Designing a minibinder for plant LSm1

How can a small protein cover a surface that mixes oily side chains, charged groups and a strand whose backbone needs hydrogen-bond partners? That is the problem posed by this site on the U6 snRNA-associated Sm-like protein LSm1 of flowering plants.

The target sequence is: MPWSDADHTLFSSSLASYLDRKILILLRDGRKILGTFRSFDQYANIVLEGTSERVMVGNLYCDIPLGLYVIRRENVVLIGERESAEEELSPHMTCVSAAEIKRAQKAEKDAAELKGSMRKRMEFLDFD

The starting binder, 75 residues long, is: SRERLLLILRLSPEQEERFREIVEKAAGGQVEAEVVSAEDVGVSLEEIREVLAEIFRISDRTADELIRIIREAQQ

This is the structural model for those sequences.
């Protein structure tokens, strides 16, 4: 990741203010990780404790426990602090089971892959 | 206590100021935003919008405005 020295310094100093806070991290792959921010190193690798992945598909969500979790700095897109984030989302969000959210994720992924394949002038045997 | 956002986005100084101003006004001072520049974000804009709107409860209209700034920066 091509961060300047000034950008590294600003990010590191901002990270320190989140220590021991409950935070949400949006990763580059789209995963949302919630947890308590415990430490970071000189490369801004982040250690979270008591973490969950918040999986959101449409109006559905589920928080899947991960425990102790380490995040590399190059994967971080957004860090947010919320005092009660685990308790309340927008009123129209629905909490579902892990099995249900995983089925919803797969359905969403399969739909996206089908659209991509159709664009490539795919033939029946041009797959996966 | 105030909610805080730290975003790793490649924005110009003018775009950073606009972004922070929009977030601060829309949230009535409840959300403080900080932007750290990086060359590439790599995540879809819809993922960022979802976090802003559904988790931080920034209105749909404001979230769309913020995403437009990010999209312009990717031009």

All structures and binding outcomes here are computed, not measured. Each trial alters the working design, the best so far, which at first is the starting binder.

What follows from R4→M with R57→E? In the binder's first strand, R4 hydrogen-bonds to target S17, lies against Y18 and forms a salt bridge with E81, while the binder's loop residue R57 sits near the like-charged target R82. The modelled interaction gets weaker, and no reliable pose emerges. Losing the polar contacts of R4 may outweigh any relief of repulsion.

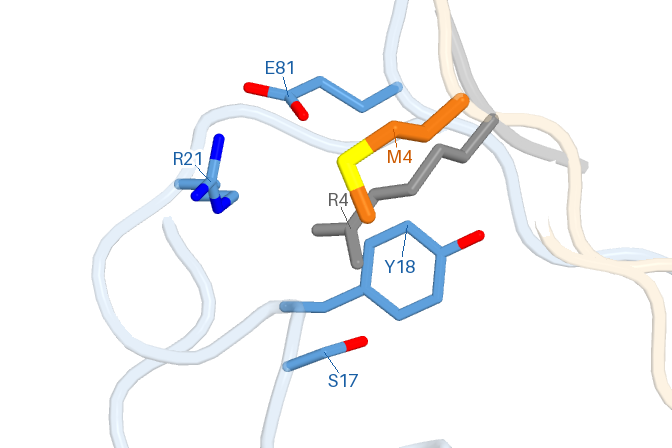
R4→M beside target S17, Y18, R21 and E81, with the old side chain gray, the new one orange and target residues blue. In every panel, a dashed line is a polar contact in that particular model; a bond that most other predictions lack is treated as absent in the text.

How do I55→F and F56→L fare? In the binder's second helix, I55 touches target L24, and F56 rests on target G80 and R82. The pair comes out behind in the prediction. Its placement is uncertain, but since both positions stay hydrophobic, greasiness alone seems insufficient.

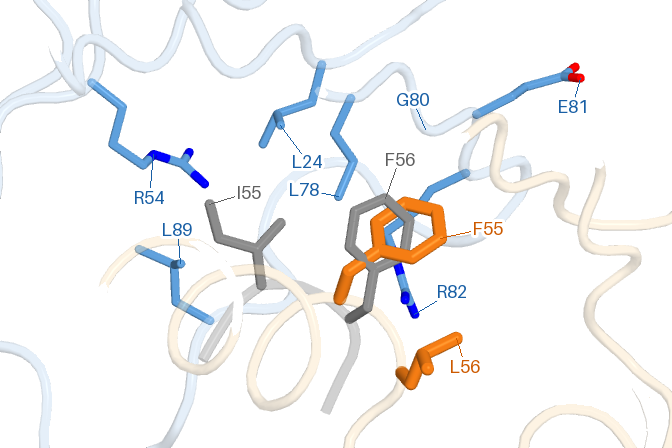
I55→F and F56→L near target L24, G80 and R82.

What about L6→F, D40→Y, E54→Y and I55→L together? L6 nestles among target F11, S14, Y18 and I79, and D40 pairs with target R28. E54 hydrogen-bonds to target S90 and H92, while I55 meets target L24. Computed binding goes down, with no dependable new contacts. The added rings may crowd the interface while displacing polar bonds.

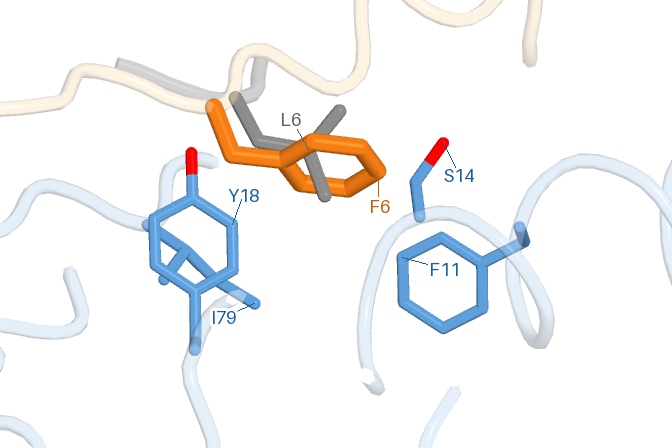
L6→F among target F11, S14, Y18 and I79.

What happens with L6→R and E39→F? L6 occupies that largely nonpolar patch, whereas loop residue E39 has no steady partner. By the model, this variant is less likely to bind. Its pose is unresolved, though burying a charge among hydrophobic side chains is a plausible cost.

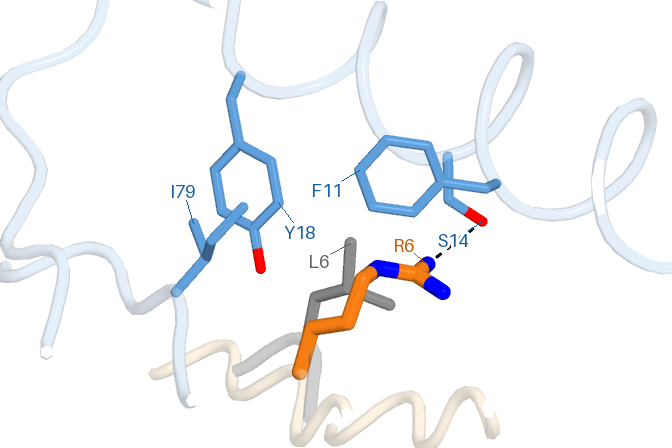
L6→R among target F11, S14, Y18 and I79.

Where do L5→N and I48→V lead? Strand residue L5 touches target L78, and helix residue I48 covers target L26 and V77. The design is predicted to bind worse and cannot be placed confidently. A polar amide and a shorter side chain may cover these oily target strands less well.

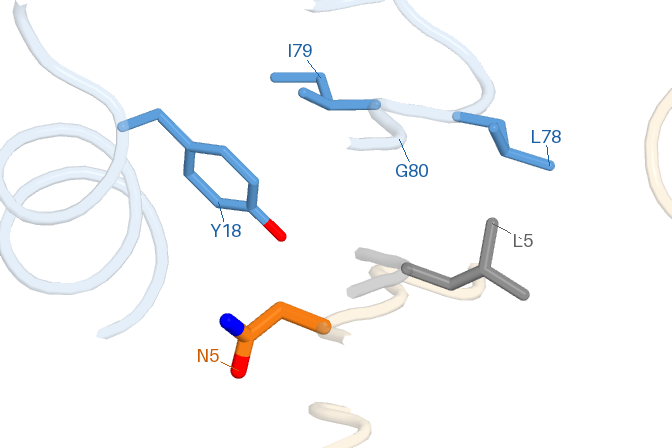
L5→N, laid onto the earlier design's pose, near target Y18, L78, I79 and G80.

What is the effect of A38→Y with V51→D? Loop residue A38 meets target W3, and helix residue V51 sits against target L26, K32 and L78. The modelled interaction weakens, leaving the geometry unclear. Aspartate probably pays to shed water beside the leucines, even with a lysine nearby, though the tyrosine may contribute.

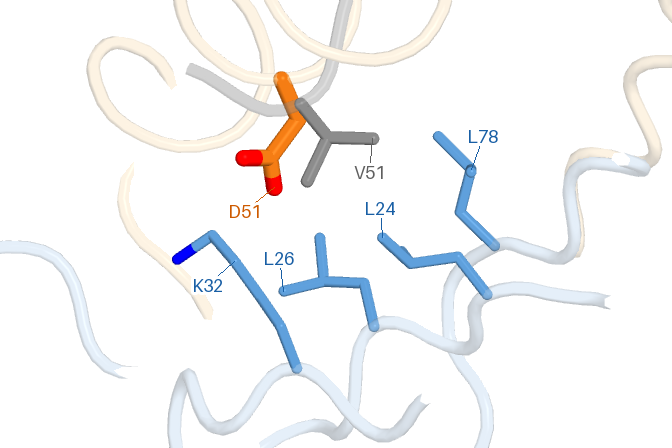
V51→D beside target L24, L26, K32 and L78.

How does the binder respond to E34→A, E39→L, I48→S and I55→A? E34, in its second strand, hydrogen-bonds to target S14, E39 has no lasting contact, and the isoleucines cover target L24, L26 and V77. Computed binding goes down sharply. No trustworthy pose remains, but lost hydrophobic bulk is a likely contributor.

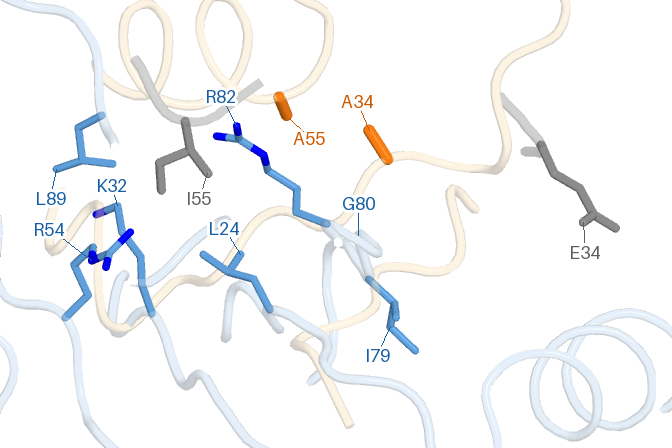
I55→A and E34→A, laid onto the earlier design's pose, with target L24, R54, R82 and L89.

What comes of R4→V and I48→L? R4 bonds with target S17 and E81, and I48 lies over target L26 and V77. This variant falls behind in the prediction, without a clear arrangement. Valine cannot reproduce arginine's side-chain bonds, and leucine's different branching may also matter.

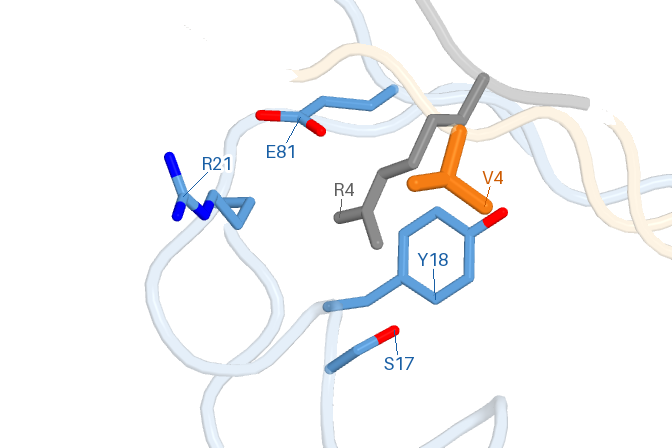
R4→V near target S17, Y18, R21 and E81.

What if V35→M accompanies F56→W? Strand residue V35 only grazes target L10, while F56 lies against target G80 and R82. The result is less likely to bind, by the model, and its contacts are uncertain. Tryptophan may be too large for the space beside the target backbone.

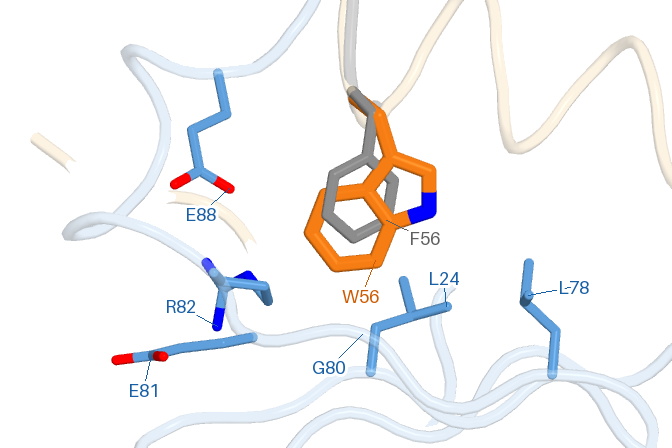
F56→W near target L24, G80, E81 and R82.

How do R4→F, E34→W, S37→H and E50→M compare? R4 and E50 form salt bridges with target E81 and K32 respectively, E34 bonds to target S14, and S37 brushes target D7. The combination is predicted to bind worse and has no settled pose. Giving up several polar contacts at once may be responsible.

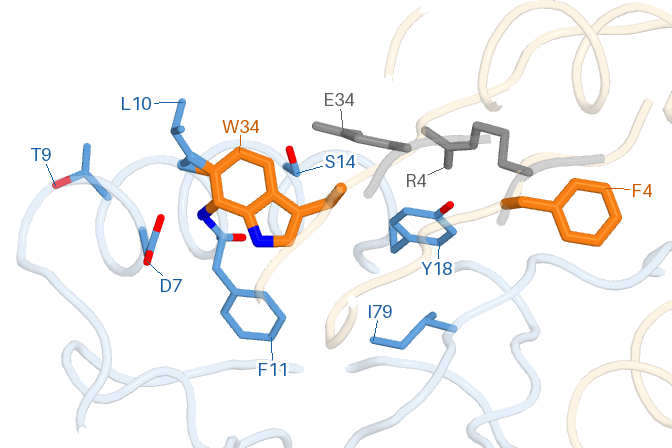
R4→F and E34→W with target L10, F11, S14 and Y18.

What do L7→F and S44→P do? Strand residue L7 touches target L78, and loop residue S44 has no consistent partner. The modelled interaction gets much stronger, and this becomes the working design. F7 still touches L78, P44 gains no steady contact, and binder D40 loses its salt bridge to target R28, so the contacts do not explain the gain. The ring might fit better, or proline might stiffen the loop, but neither replacement is tested alone.

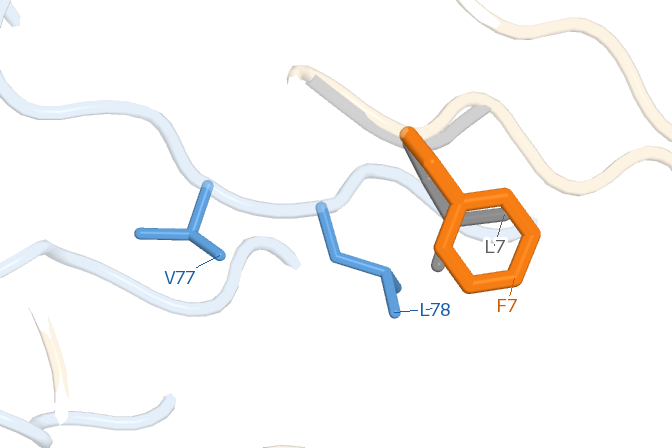
L7→F beside target V77 and L78.

What results from R4→K, R10→H, E54→Q and R57→I? R4 bonds with target S17 and E81, and R10 skims target M1. E54 hydrogen-bonds to target S90 and H92, while R57 leans on the same serine. The variant comes out far behind in the prediction, with no reliable placement. Even conservative replacements alter hydrogen-bond geometry or charge, which may matter here, although the blame cannot be divided.

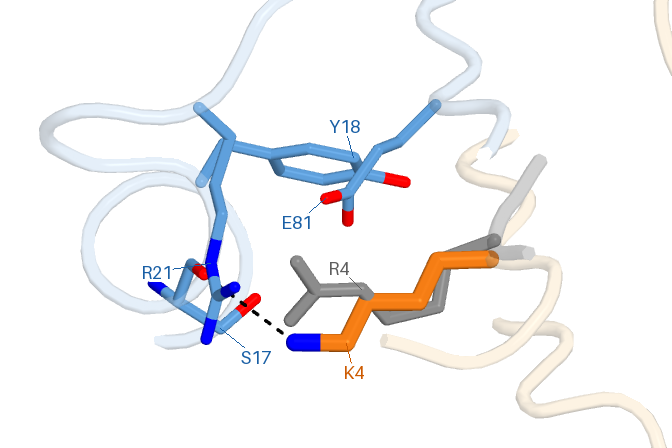
R4→K near target S17, Y18, R21 and E81.

What about E3→V, V41→I, I55→E and F56→Y? E3 touches target E83, and V41 just reaches target R28. I55 meets target L24, M56, R82 and L89, while F56 rests on target L24, G80 and R82. Computed binding goes up, and all four replacements enter the working design.

E55 now forms a salt bridge with target R54 while still touching L24 and L89, and Y56 hydrogen-bonds to the backbone of target G80 and E81. V3 lies against target E81 and E83, I41 remains marginal, and binder R4 gains a backbone hydrogen bond to E81. Adding polar partners while retaining some packing may explain why this set fares differently from the earlier replacements at 55 and 56.

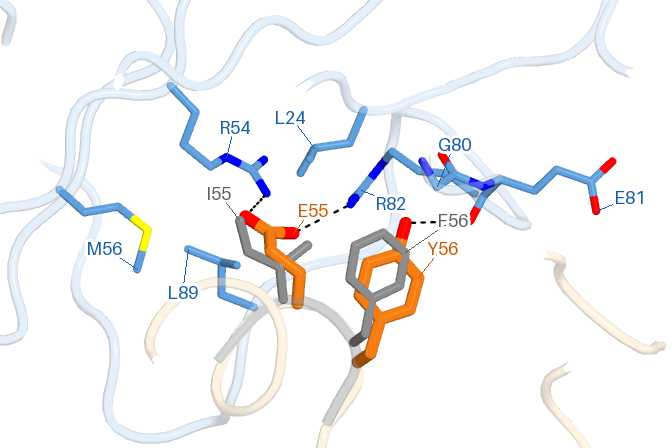
I55→E and F56→Y with target L24, R54, G80, E81 and L89.

How do the loop replacements A38→M and G42→N fare? A38 touches target W3, and G42 hardly meets target R28. Computed binding is about the same, so the working design stays. M38 keeps the W3 contact, N42 makes a backbone hydrogen bond to R28, and binder V43 settles against target V77. These additions apparently bring little net benefit.

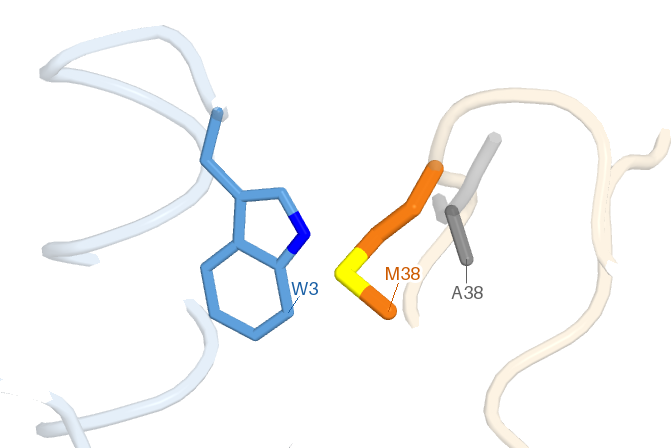
A38→M beside target W3.

What follows from I8→N, V43→L, V51→I and R57→Q? Strand residue I8 sits among target W3, F11 and V77, and V43 grazes target R28. V51 meets target L24, L26, K32 and L78, while R57 hydrogen-bonds to target S90 and the backbone of E88 and L89. The variant is predicted to bind far worse and is set aside.

N8 keeps its neighbors and adds a hydrogen bond to the backbone of target V76, L43 reaches target V77, and I51 retains its partners. However, Q57 only brushes the target loop, and binder P44 loses a contact with target G30. A polar amide in an oily pocket and the lost arginine bonds are both plausible causes.

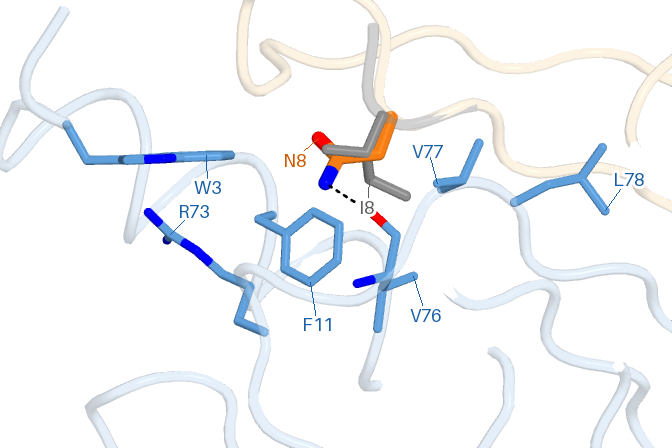
I8→N among target W3, F11, V76 and V77.

Where do E39→P and E50→R lead? E39 now touches target P2, while E50 lies against target M56 and forms a salt bridge with K32. The prediction is roughly level, and neither replacement is kept. P39 meets target M1 and W3, R50 puts like charge near K32, and binder E55 loses contact with target L89. The salt bridge may be dispensable, or proline's contacts may offset its loss.

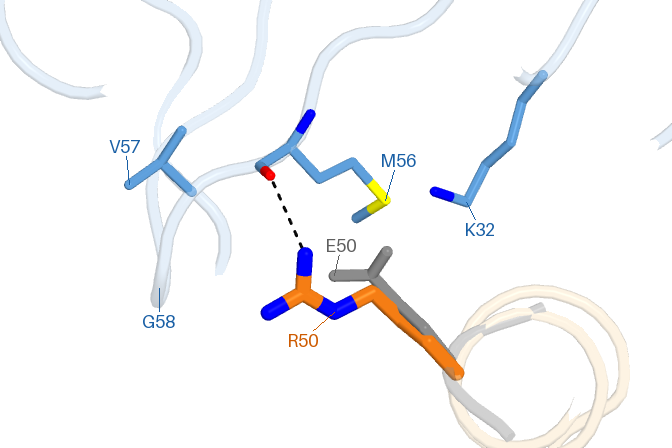
E50→R near target K32 and M56.

The best design overall carries E3→V, L7→F, V41→I, S44→P, I55→E and F56→Y, and is predicted to bind far better than the start. Its sequence is: SRVRLLFILRLSPEQEERFREIVEKAAGGQVEAEVVSAEDIGVPLEEIREVLAEEYRISDRTADELIRIIREAQQ

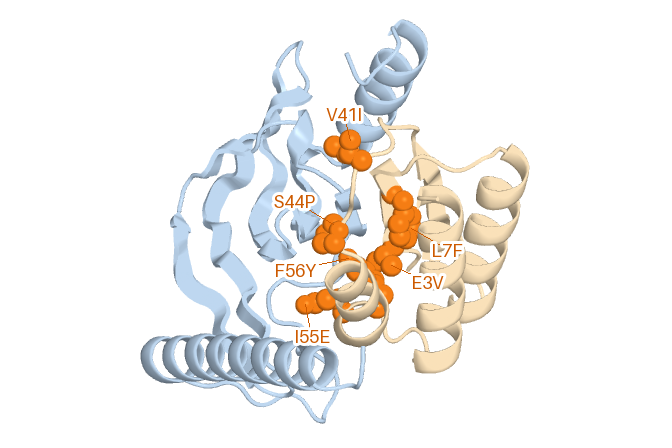
The whole final complex, with the target pale blue, the binder pale orange and side chains that differ from the start as orange spheres.

The predictions favor a binder strand that pairs its backbone with target V77, I79 and E81. Along that strand they favor arginine at 4 for target S17 and E81, leucines at 5 and 6, and isoleucine at 8 for target W3 and F11. Phenylalanine at 7 is favored together with proline at 44, which touches target R28, G30 and V77 in the confidently modelled final complex.

On the binder's second helix, I48 and V51 cover the hydrophobic target strands. Beyond them the preference turns polar: E54 and R57 for the target loop around S90, E55 for target R54, and Y56 for the backbone of target G80 and E81. Because replacements come in groups, each preference is an inference. The predictions argue against polar or charged side chains at binder positions 5, 6, 8, 48 and 51, and against giving up the hydrogen-bonding side chains of R4, E54 and R57.